# Shaping a minibinder to the surface of a PhoU domain

The surface this binder covers is mostly helical, with a strip of hydrophobic side chains, a cluster of charged ones beside it, and a loop at its edge. It belongs to our target, a PhoU domain-containing protein from Dehalococcoidia.

The target sequence: MKKDIASMVSGSPLIRRVIDIFLAMINSDEYLYNEAWRVISTVPNIDKIPQYFYDKDIEVNNQEKEIRRLLFEHLSIRPRNDISGSLVLMSLVKDAERIGDYSKNIFEAGILYSGTIKDIAFYNKLVPIQKRIADNFPVLRKAFKNSEEKLALEILRNYVPIKRDCDTILTSLFKQEVSTNEAVVTAMLSRYFKRINSHISNIASGIVYPLNEIDFVSGDILE

The starting binder, a three-helix design of 63 residues: MDLRDLLEDLKDLASNSALDDEASRRLFEELADAARDFYNNGTPEAAKKFLDAFEDFLDHIRR

Here is the predicted structure of the unmutated complex.
Amino acid sequence: MKKDIASMVSGSPLIRRVIDIFLAMINSDEYLYNEAWRVISTVPNIDKIPQYFYDKDIEVNNQEKEIRRLLFEHLSIRPRNDISGSLVLMSLVKDAERIGDYSKNIFEAGILYSGTIKDIAFYNKLVPIQKRIADNFPVLRKAFKNSEEKLALEILRNYVPIKRDCDTILTSLFKQEVSTNEAVVTAMLSRYFKRINSHISNIASGIVYPLNEIDFVSGDILE
Amino acid sequence: MDLRDLLEDLKDLASNSALDDEASRRLFEELADAARDFYNNGTPEAAKKFLDAFEDFLDHIRR
Repeated sequence: MKKDIASMVSGSPLIRRVIDIFLAMINSDEYLYNEAWRVISTVPNIDKIPQYFYDKDIEVNNQEKEIRRLLFEHLSIRPRNDISGSLVLMSLVKDAERIGDYSKNIFEAGILYSGTIKDIAFYNKLVPIQKRIADNFPVLRKAFKNSEEKLALEILRNYVPIKRDCDTILTSLFKQEVSTNEAVVTAMLSRYFKRINSHISNIASGIVYPLNEIDFVSGDILE
Repeated sequence: MDLRDLLEDLKDLASNSALDDEASRRLFEELADAARDFYNNGTPEAAKKFLDAFEDFLDHIRR
């Protein structure tokens, strides 16, 4: 029988605290994701990731550790009733941590390129992908906070189109003459956007699906 | 939820990742053992071992 995260929240102060920390993780991920793109797109002569960015990424990692500890405490008190929901939460928290890591990778890709990302040939194709992914963060936060399956399904319906647009850029690189450095950074950014979109979709799936179905690696799109 | 249902759900999760190598099977077996211990004993130590095994399994299948 499927265990609803919402029902766990109403029954446990520990789980309510887990949910609050998780929502803060999503906020931090939104910041990291948008800040990495803003800096590599608009700030000249960036040669390292600034400390404020690392500090926010460390905050996300510490939030993950705290959630793990709280879930351990929860299962020690109420082990059988909430196992499935607790495992789903563990999985989603890992997805949120991965979004932070890939946001840092986006920053690193821009630094390695050394030029201005706005000047690469594929910039205008990357911009709408970046924006569509960015727009999912407030929707995901609202869907999770209120257990709104319809909002989660909206995110899931966008998974395949965004993935396809990322893959189209990757295949286009074999057909278009750009410098080696432009090709590398474009491929890296396309892959990192694709991974972040996948993790956002996995988090959305945790609102809608039981434990055995929360991984969208199989690629099915729901109606 | 009984142990059988949990283990079937966890197998389904691995199948969705399309991983079926020796490491996946070993990590699932360790997870199954830890889940069984947790169901039988319910101690904080068993709970910790179970969650650690689940994290290791997840990290592998989501690569």

On the target, Phe72, Leu75, Ile83, Leu87 and Met90 form the strip, and Glu64, Arg68, Lys94, Asp95 and Arg98 supply the charges. The binder's third helix runs across both, its second helix meets the target near Arg80, and its first reaches the loop from Leu211 to Asp215.

All structures and outcomes here come from computer prediction, and real binding may differ. We compare each variant with the parent, meaning the best design up to that point.

## Tyr39 to Asp and Glu55 to Met

We begin by changing Tyr39 to Asp and Glu55 to Met, and predicted affinity falls. In the parent, Tyr39 on the second helix rests against the target's Arg80 and Ile83, while Glu55 on the third forms salt bridges with Arg68 and Lys94. The variant gives up both an aromatic ring and that charge pairing. It cannot be placed reliably on the target, and we cannot tell which loss matters.

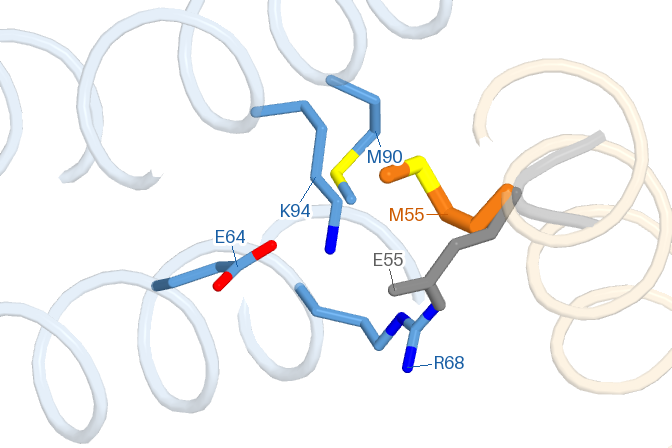
Glu55 to Met near the target's Glu64, Arg68, Met90 and Lys94, with the old side chain gray, the new one orange and target residues blue. Throughout, dashed lines are the polar contacts of just the one model drawn; the discussion ignores those that don't recur across predictions.

## Ala14 to Phe

Replacing Ala14 with Phe leaves predicted affinity about level. Neither side chain makes lasting contact from this spot on the first helix, so the added ring apparently has nothing to bind.

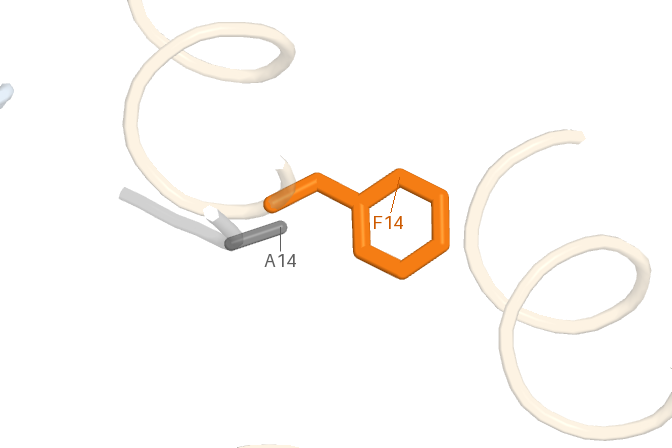
Ala14 to Phe, with no target residue near enough to draw.

## Leu13 to Arg and Asn16 to Asp

Together, Leu13 to Arg and Asn16 to Asp are predicted to impair binding. The parent's Leu13 lies against the target's Asp215, and Asn16 hydrogen-bonds to the backbone of Asn212. Aspartate lacks asparagine's hydrogen-bond donor, and arginine brings a charge that is costly to bury. Either could hurt, but the variant's position is too uncertain to say.

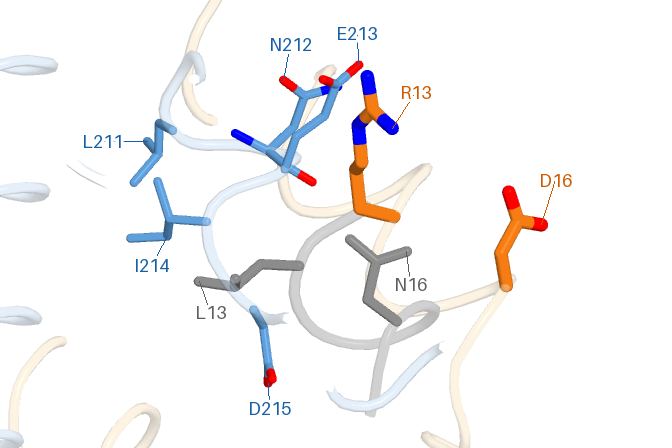
Leu13 to Arg and Asn16 to Asp, laid onto the parent's pose beside target residues Leu211 to Asp215.

## Asp12 to Asn

Asp12 to Asn is predicted to be harmless. The aspartate, on the first helix, hydrogen-bonds to the target's Asn212, whereas the asparagine only grazes it. That bond seems to contribute little.

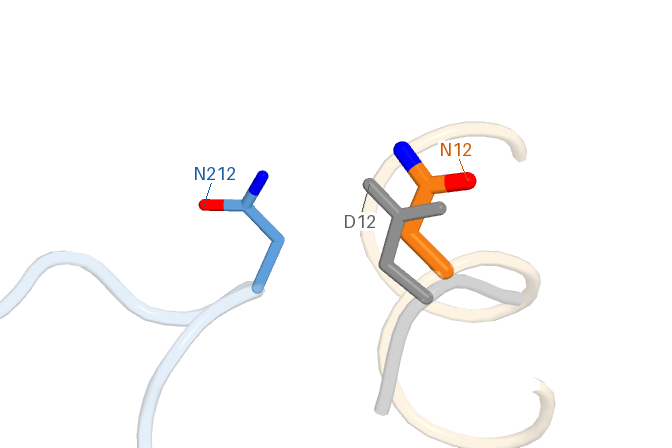
Asp12 to Asn beside the target's Asn212.

## Ala47 to Trp and Glu55 to Asp

With Ala47 changed to Trp and Glu55 to Asp, the modelled interface deteriorates. Both sit on the third helix, where Ala47 touches the target's Phe72. Tryptophan may crowd that spot, or the shorter aspartate may fall short of Arg68 and Lys94. No dependable arrangement emerges to settle the question.

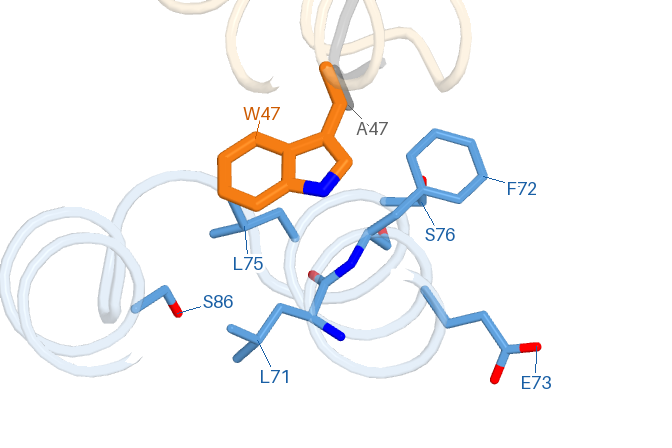
Ala47 to Trp, laid onto the parent's pose near the target's Phe72, Leu75 and Ser76.

## Leu13 to Met and Phe50 to Lys

When Leu13 becomes Met and Phe50 becomes Lys, predicted affinity falls sharply. Methionine is a mild change beside the target's Asp215, but lysine puts a charge where the third helix pressed a ring against Ile83 and Leu87. That makes position 50 the likelier cause, though the replacements come together and the variant's placement is unreliable.

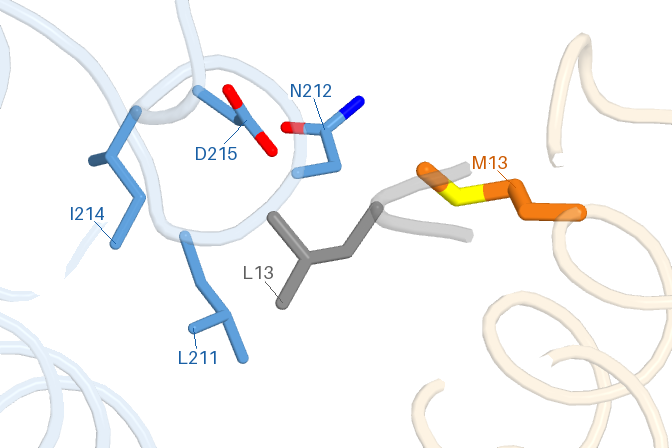
Leu13 to Met, laid onto the parent's pose near the target's Leu211, Asn212, Ile214 and Asp215.

## Asp9 to Ala

Trimming Asp9 to Ala makes little difference to predicted binding. From the first helix, the aspartate leans on the target's Asn212, and the alanine just brushes Leu211 and Asn212. The carboxylate appears dispensable.

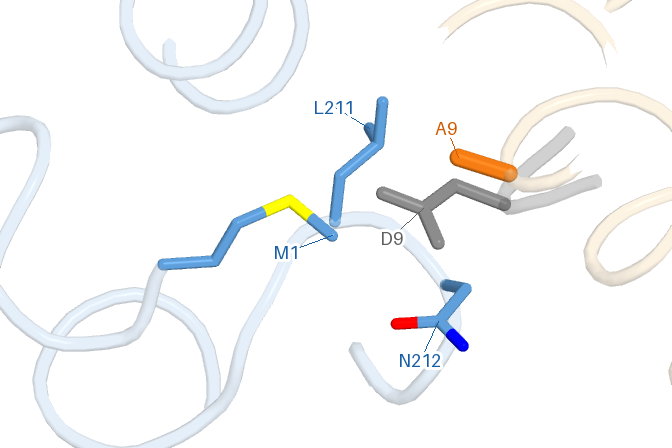
Asp9 to Ala near the target's Met1, Leu211 and Asn212.

## Arg62 to Lys

Now Arg62 becomes Lys, and predicted affinity rises sharply. At the end of the third helix, arginine already hydrogen-bonds to the target's Ser91 and forms salt bridges with Asp95 and Asp215. Lysine keeps these, adds a bond to the backbone of Ser91, and nestles against Ser91, Lys94 and Asp95, while its own backbone bonds to Arg98.

Nearby, the binder's Leu13 and Asn16 reach the target's Ile214, and Leu58 reaches Met90. The slimmer side chain probably delivers the same charge while letting the surfaces fit more closely. This variant becomes the parent.

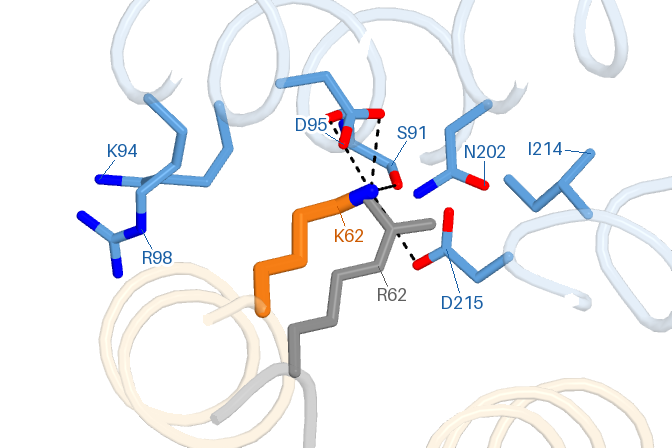
Arg62 to Lys among target residues including Ser91, Lys94, Asp95, Arg98 and Asp215.

## Leu51 to Met

Leu51 to Met is predicted to be neutral. The leucine, on the third helix, lies against the target's Phe72, Leu75 and Met90, and methionine keeps those neighbours while adding Leu71. Either hydrophobic chain seems to fill the space adequately, and the parent keeps leucine.

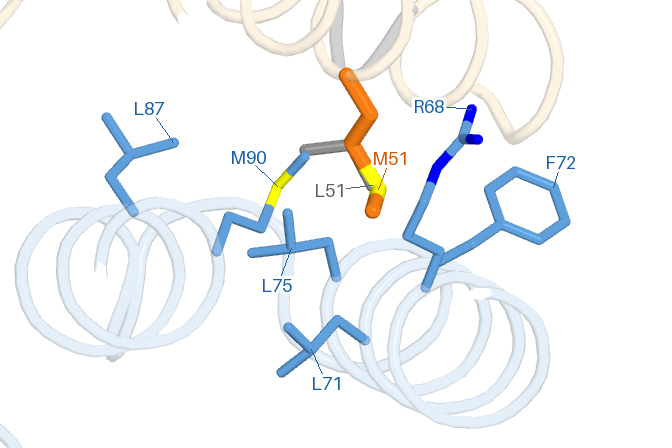
Leu51 to Met among target residues including Leu71, Phe72, Leu75 and Met90.

## Arg63 to Gln

Changing the binder's last residue, Arg63, to Gln is predicted to improve binding. The arginine's backbone hydrogen-bonds to the target's Tyr102, Arg195 and His199; with glutamine only the Tyr102 bond remains, while the binder's Asn16 now touches Phe216. These contacts do not readily explain the gain, but removing a positive charge near the target's Arg98 and Arg195 may ease repulsion. We carry Gln63 forward.

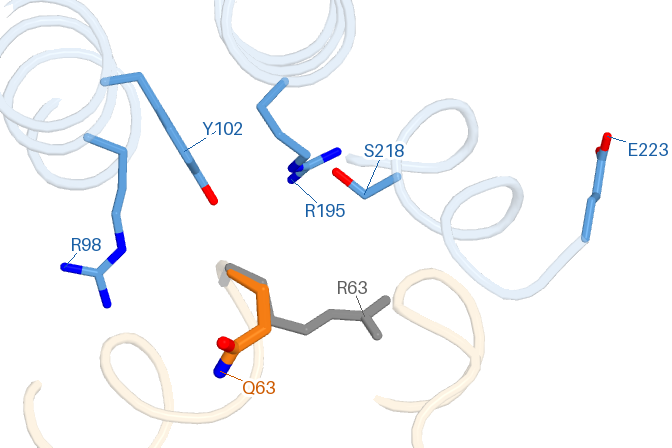
Arg63 to Gln near target residues including Arg98, Tyr102 and Arg195.

## Phe38 to Glu

With Phe38 replaced by Glu, the modelled interface deteriorates badly. The ring, on the second helix, sits against the target's Ile83, whereas glutamate only skims Pro79 and Ile83. We can infer that this nonpolar patch needs hydrophobic cover and offers a carboxylate little in return. A regained bond from the binder's Gln63 backbone to the target's Arg195 does not compensate.

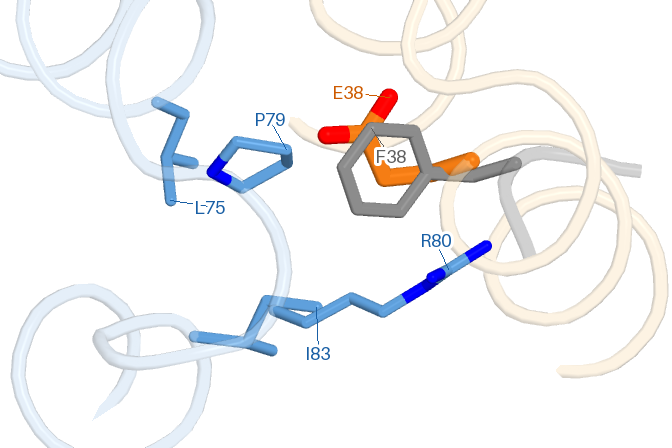
Phe38 to Glu near the target's Leu75, Pro79, Arg80 and Ile83.

## Lys62 to His

Turning Lys62 into His makes predicted affinity fall steeply. Histidine touches and hydrogen-bonds to the target's Asp215, but the salt bridges and the bonds to Ser91 disappear. The binder's Leu13 and Asn16 also let go of Ile214. A short, mostly uncharged ring apparently cannot do the work of a long chain with a positive tip.

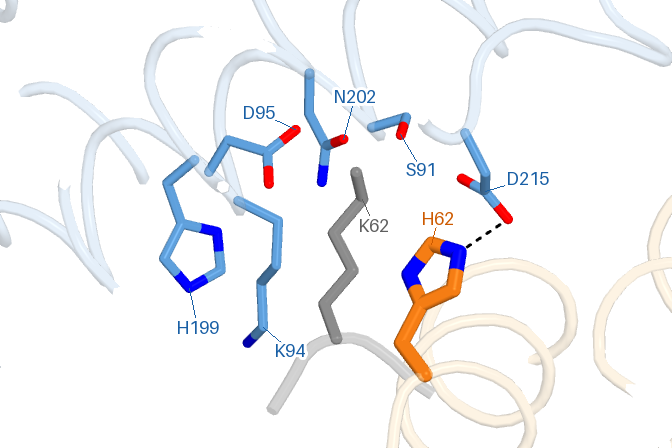
Lys62 to His near target residues including Ser91, Lys94, Asp95 and Asp215.

## Glu8 to Ala and Leu13 to Tyr

Glu8 to Ala, paired with Leu13 to Tyr, is predicted to be helpful. Position 8 stays clear of the target in both forms. At position 13, leucine lies against the target's Ile214 and Asp215; tyrosine extends that packing to Ser91 and Leu211 and hydrogen-bonds to Ser91 and Asp215. A ring tipped with a hydroxyl suits such mixed surroundings and plausibly explains the gain, although it is never tested alone. Both replacements enter the parent.

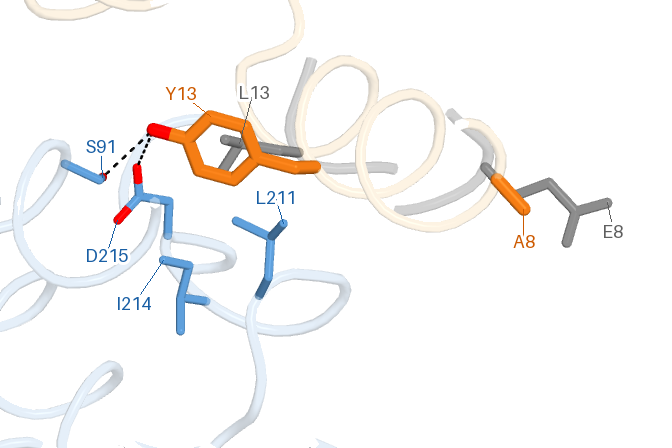
Leu13 to Tyr and Glu8 to Ala, with the target's Ser91, Leu211, Ile214 and Asp215.

## Leu10 to Trp and Asn16 to Gln

Combining Leu10 to Trp with Asn16 to Gln is predicted to impair binding severely. In the parent, Leu10 lightly touches the target's Leu87 and Leu211, and Asn16 bonds to the backbone of Asn212 and Ile214. Added bulk could disturb the first helix, or a longer amide could overshoot its partners. With no trustworthy model of the complex, both remain conjecture.

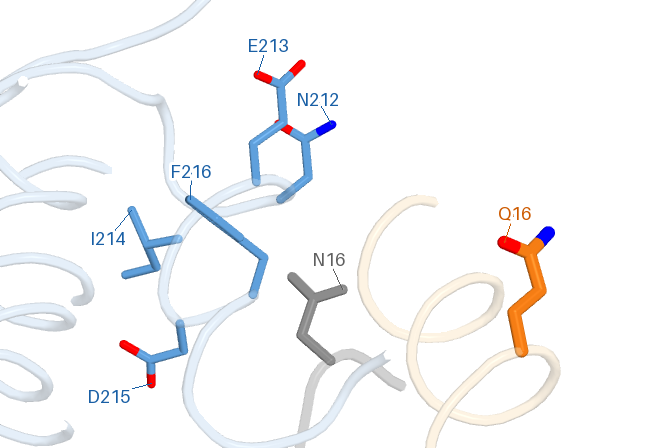
Asn16 to Gln, laid onto the parent's pose beside target residues Asn212 to Phe216.

## Asp9 to Phe

Predicted affinity falls when Asp9 becomes Phe. The ring trades contact with the target's Asn212 for Leu87 and Leu211, but along the same binder helix Leu6 loses Ile83, Asp12 loses Asn212, and Tyr13 loses Leu211. Since alanine was tolerated here, the trouble is probably bulk that displaces the neighbours.

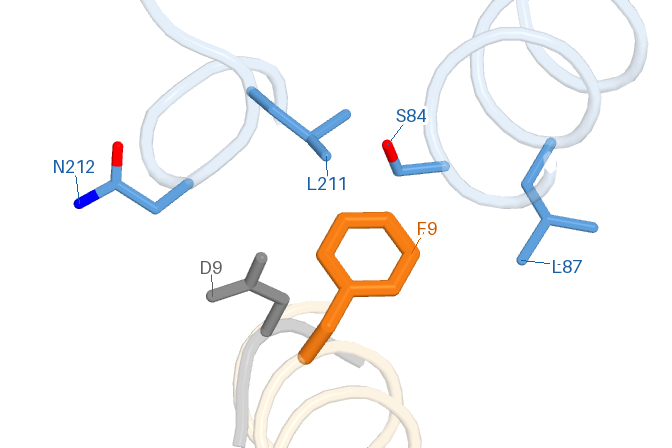
Asp9 to Phe near the target's Ser84, Leu87, Leu211 and Asn212.

## Ala47 to Leu

The modelled interface improves with Ala47 changed to Leu. Alanine touches only the target's Phe72, while leucine also reaches Leu75 and Ser76, apparently filling spare room on the hydrophobic strip. The earlier tryptophan may have been too large, though it came with a second replacement. Leu47 joins the parent.

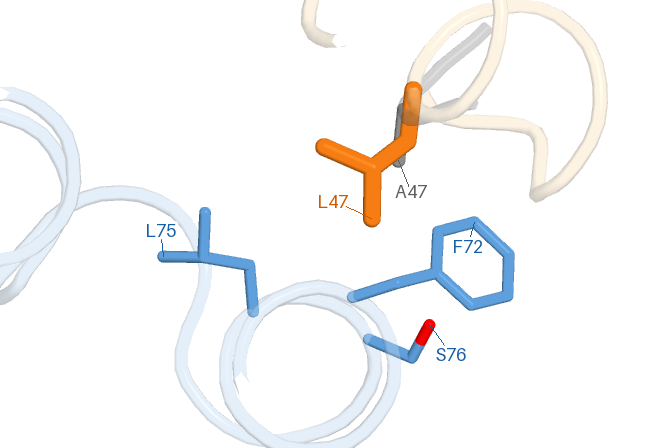
Ala47 to Leu against the target's Phe72, Leu75 and Ser76.

## Glu55 to Gln

Glu55 to Gln leaves predicted affinity essentially unchanged. Glutamate pairs with the target's Arg68 and Lys94 but sits close to the like-charged Glu64. Glutamine gives up the salt bridges, hydrogen-bonds to Glu64 and rests against Arg68 and Met90, while the binder's Asp59 loses its bridge to Arg98.

Gains and losses seem to cancel, so Glu55 stays. This also cautions us against blaming the earlier Tyr39 and Glu55 result on lost salt bridges alone.

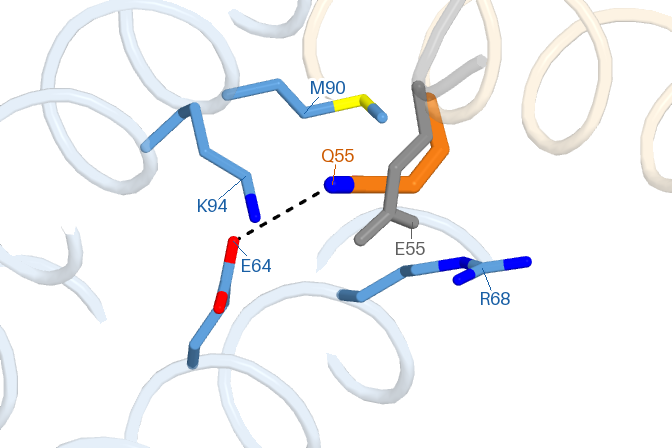
Glu55 to Gln among the target's Glu64, Arg68, Met90 and Lys94.

## Lys48 to Gln

Replacing Lys48 with Gln has little effect on predicted binding. Both side chains lie against the target's Phe72 from the third helix, though in the variant the binder's Leu47 slips off Ser76. The contact probably relies on the carbon chain more than the charge, and the parent keeps lysine.

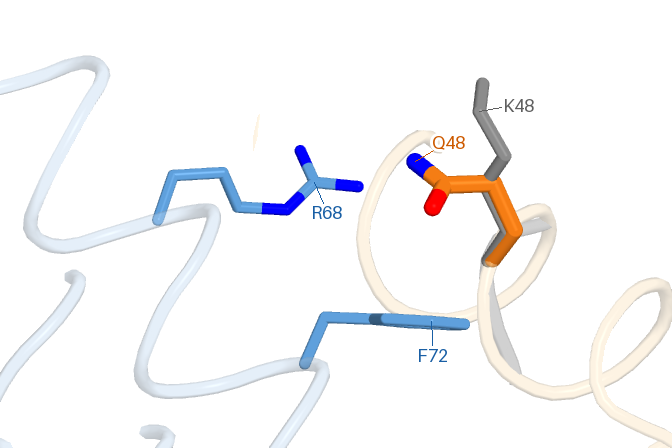
Lys48 to Gln near the target's Arg68 and Phe72.

## What this target wants from a binder

The best design carries Glu8 to Ala, Leu13 to Tyr, Ala47 to Leu, Arg62 to Lys and Arg63 to Gln. It is predicted to bind far better than the starting design, and its interface is modelled with confidence.

Its sequence: MDLRDLLADLKDYASNSALDDEASRRLFEELADAARDFYNNGTPEALKKFLDAFEDFLDHIKQ

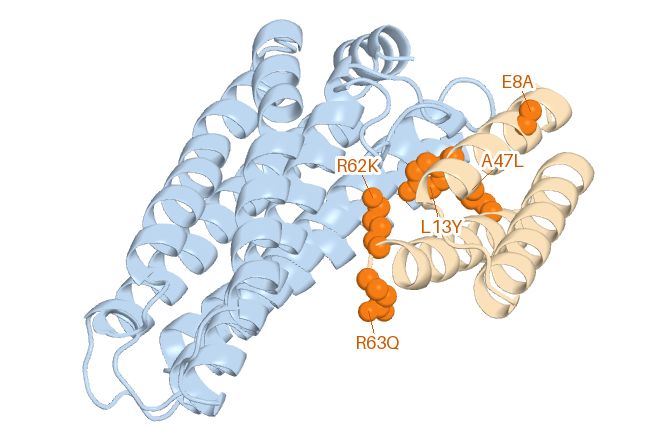
The final complex, with the target pale blue, the binder pale orange and the side chains that differ from the start as orange spheres.

The predictions favor hydrophobic cover along the target's strip. The binder's Phe38, Tyr39 and Phe50 gather around Ile83, Phe54 covers Leu87 and Met90, and Leu47 and Leu51 lie against Phe72 and Leu75. Leucine does better than alanine at position 47, and leucine or methionine serves at 51.

At the charged cluster, the predictions favor lysine at binder position 62 over arginine or histidine, reaching the target's Ser91, Asp95 and Asp215. Next door, they prefer glutamine to arginine at 63. The binder's Asp52, Glu55 and Asp59 pair with the target's Arg68, Lys94 and Arg98, although glutamine does as well at 55.

Beside the target's loop, the favored design has tyrosine at 13, combining packing with hydrogen bonds, and keeps asparagine at 16, though neither is tested in isolation. Positions 12, 14 and 48 tolerate the replacements tried. What the predictions argue against is a bulky ring at 9, a short ring in place of the positive chain at 62, and charge where the binder covers Ile83, clearly at 38 and probably at 50.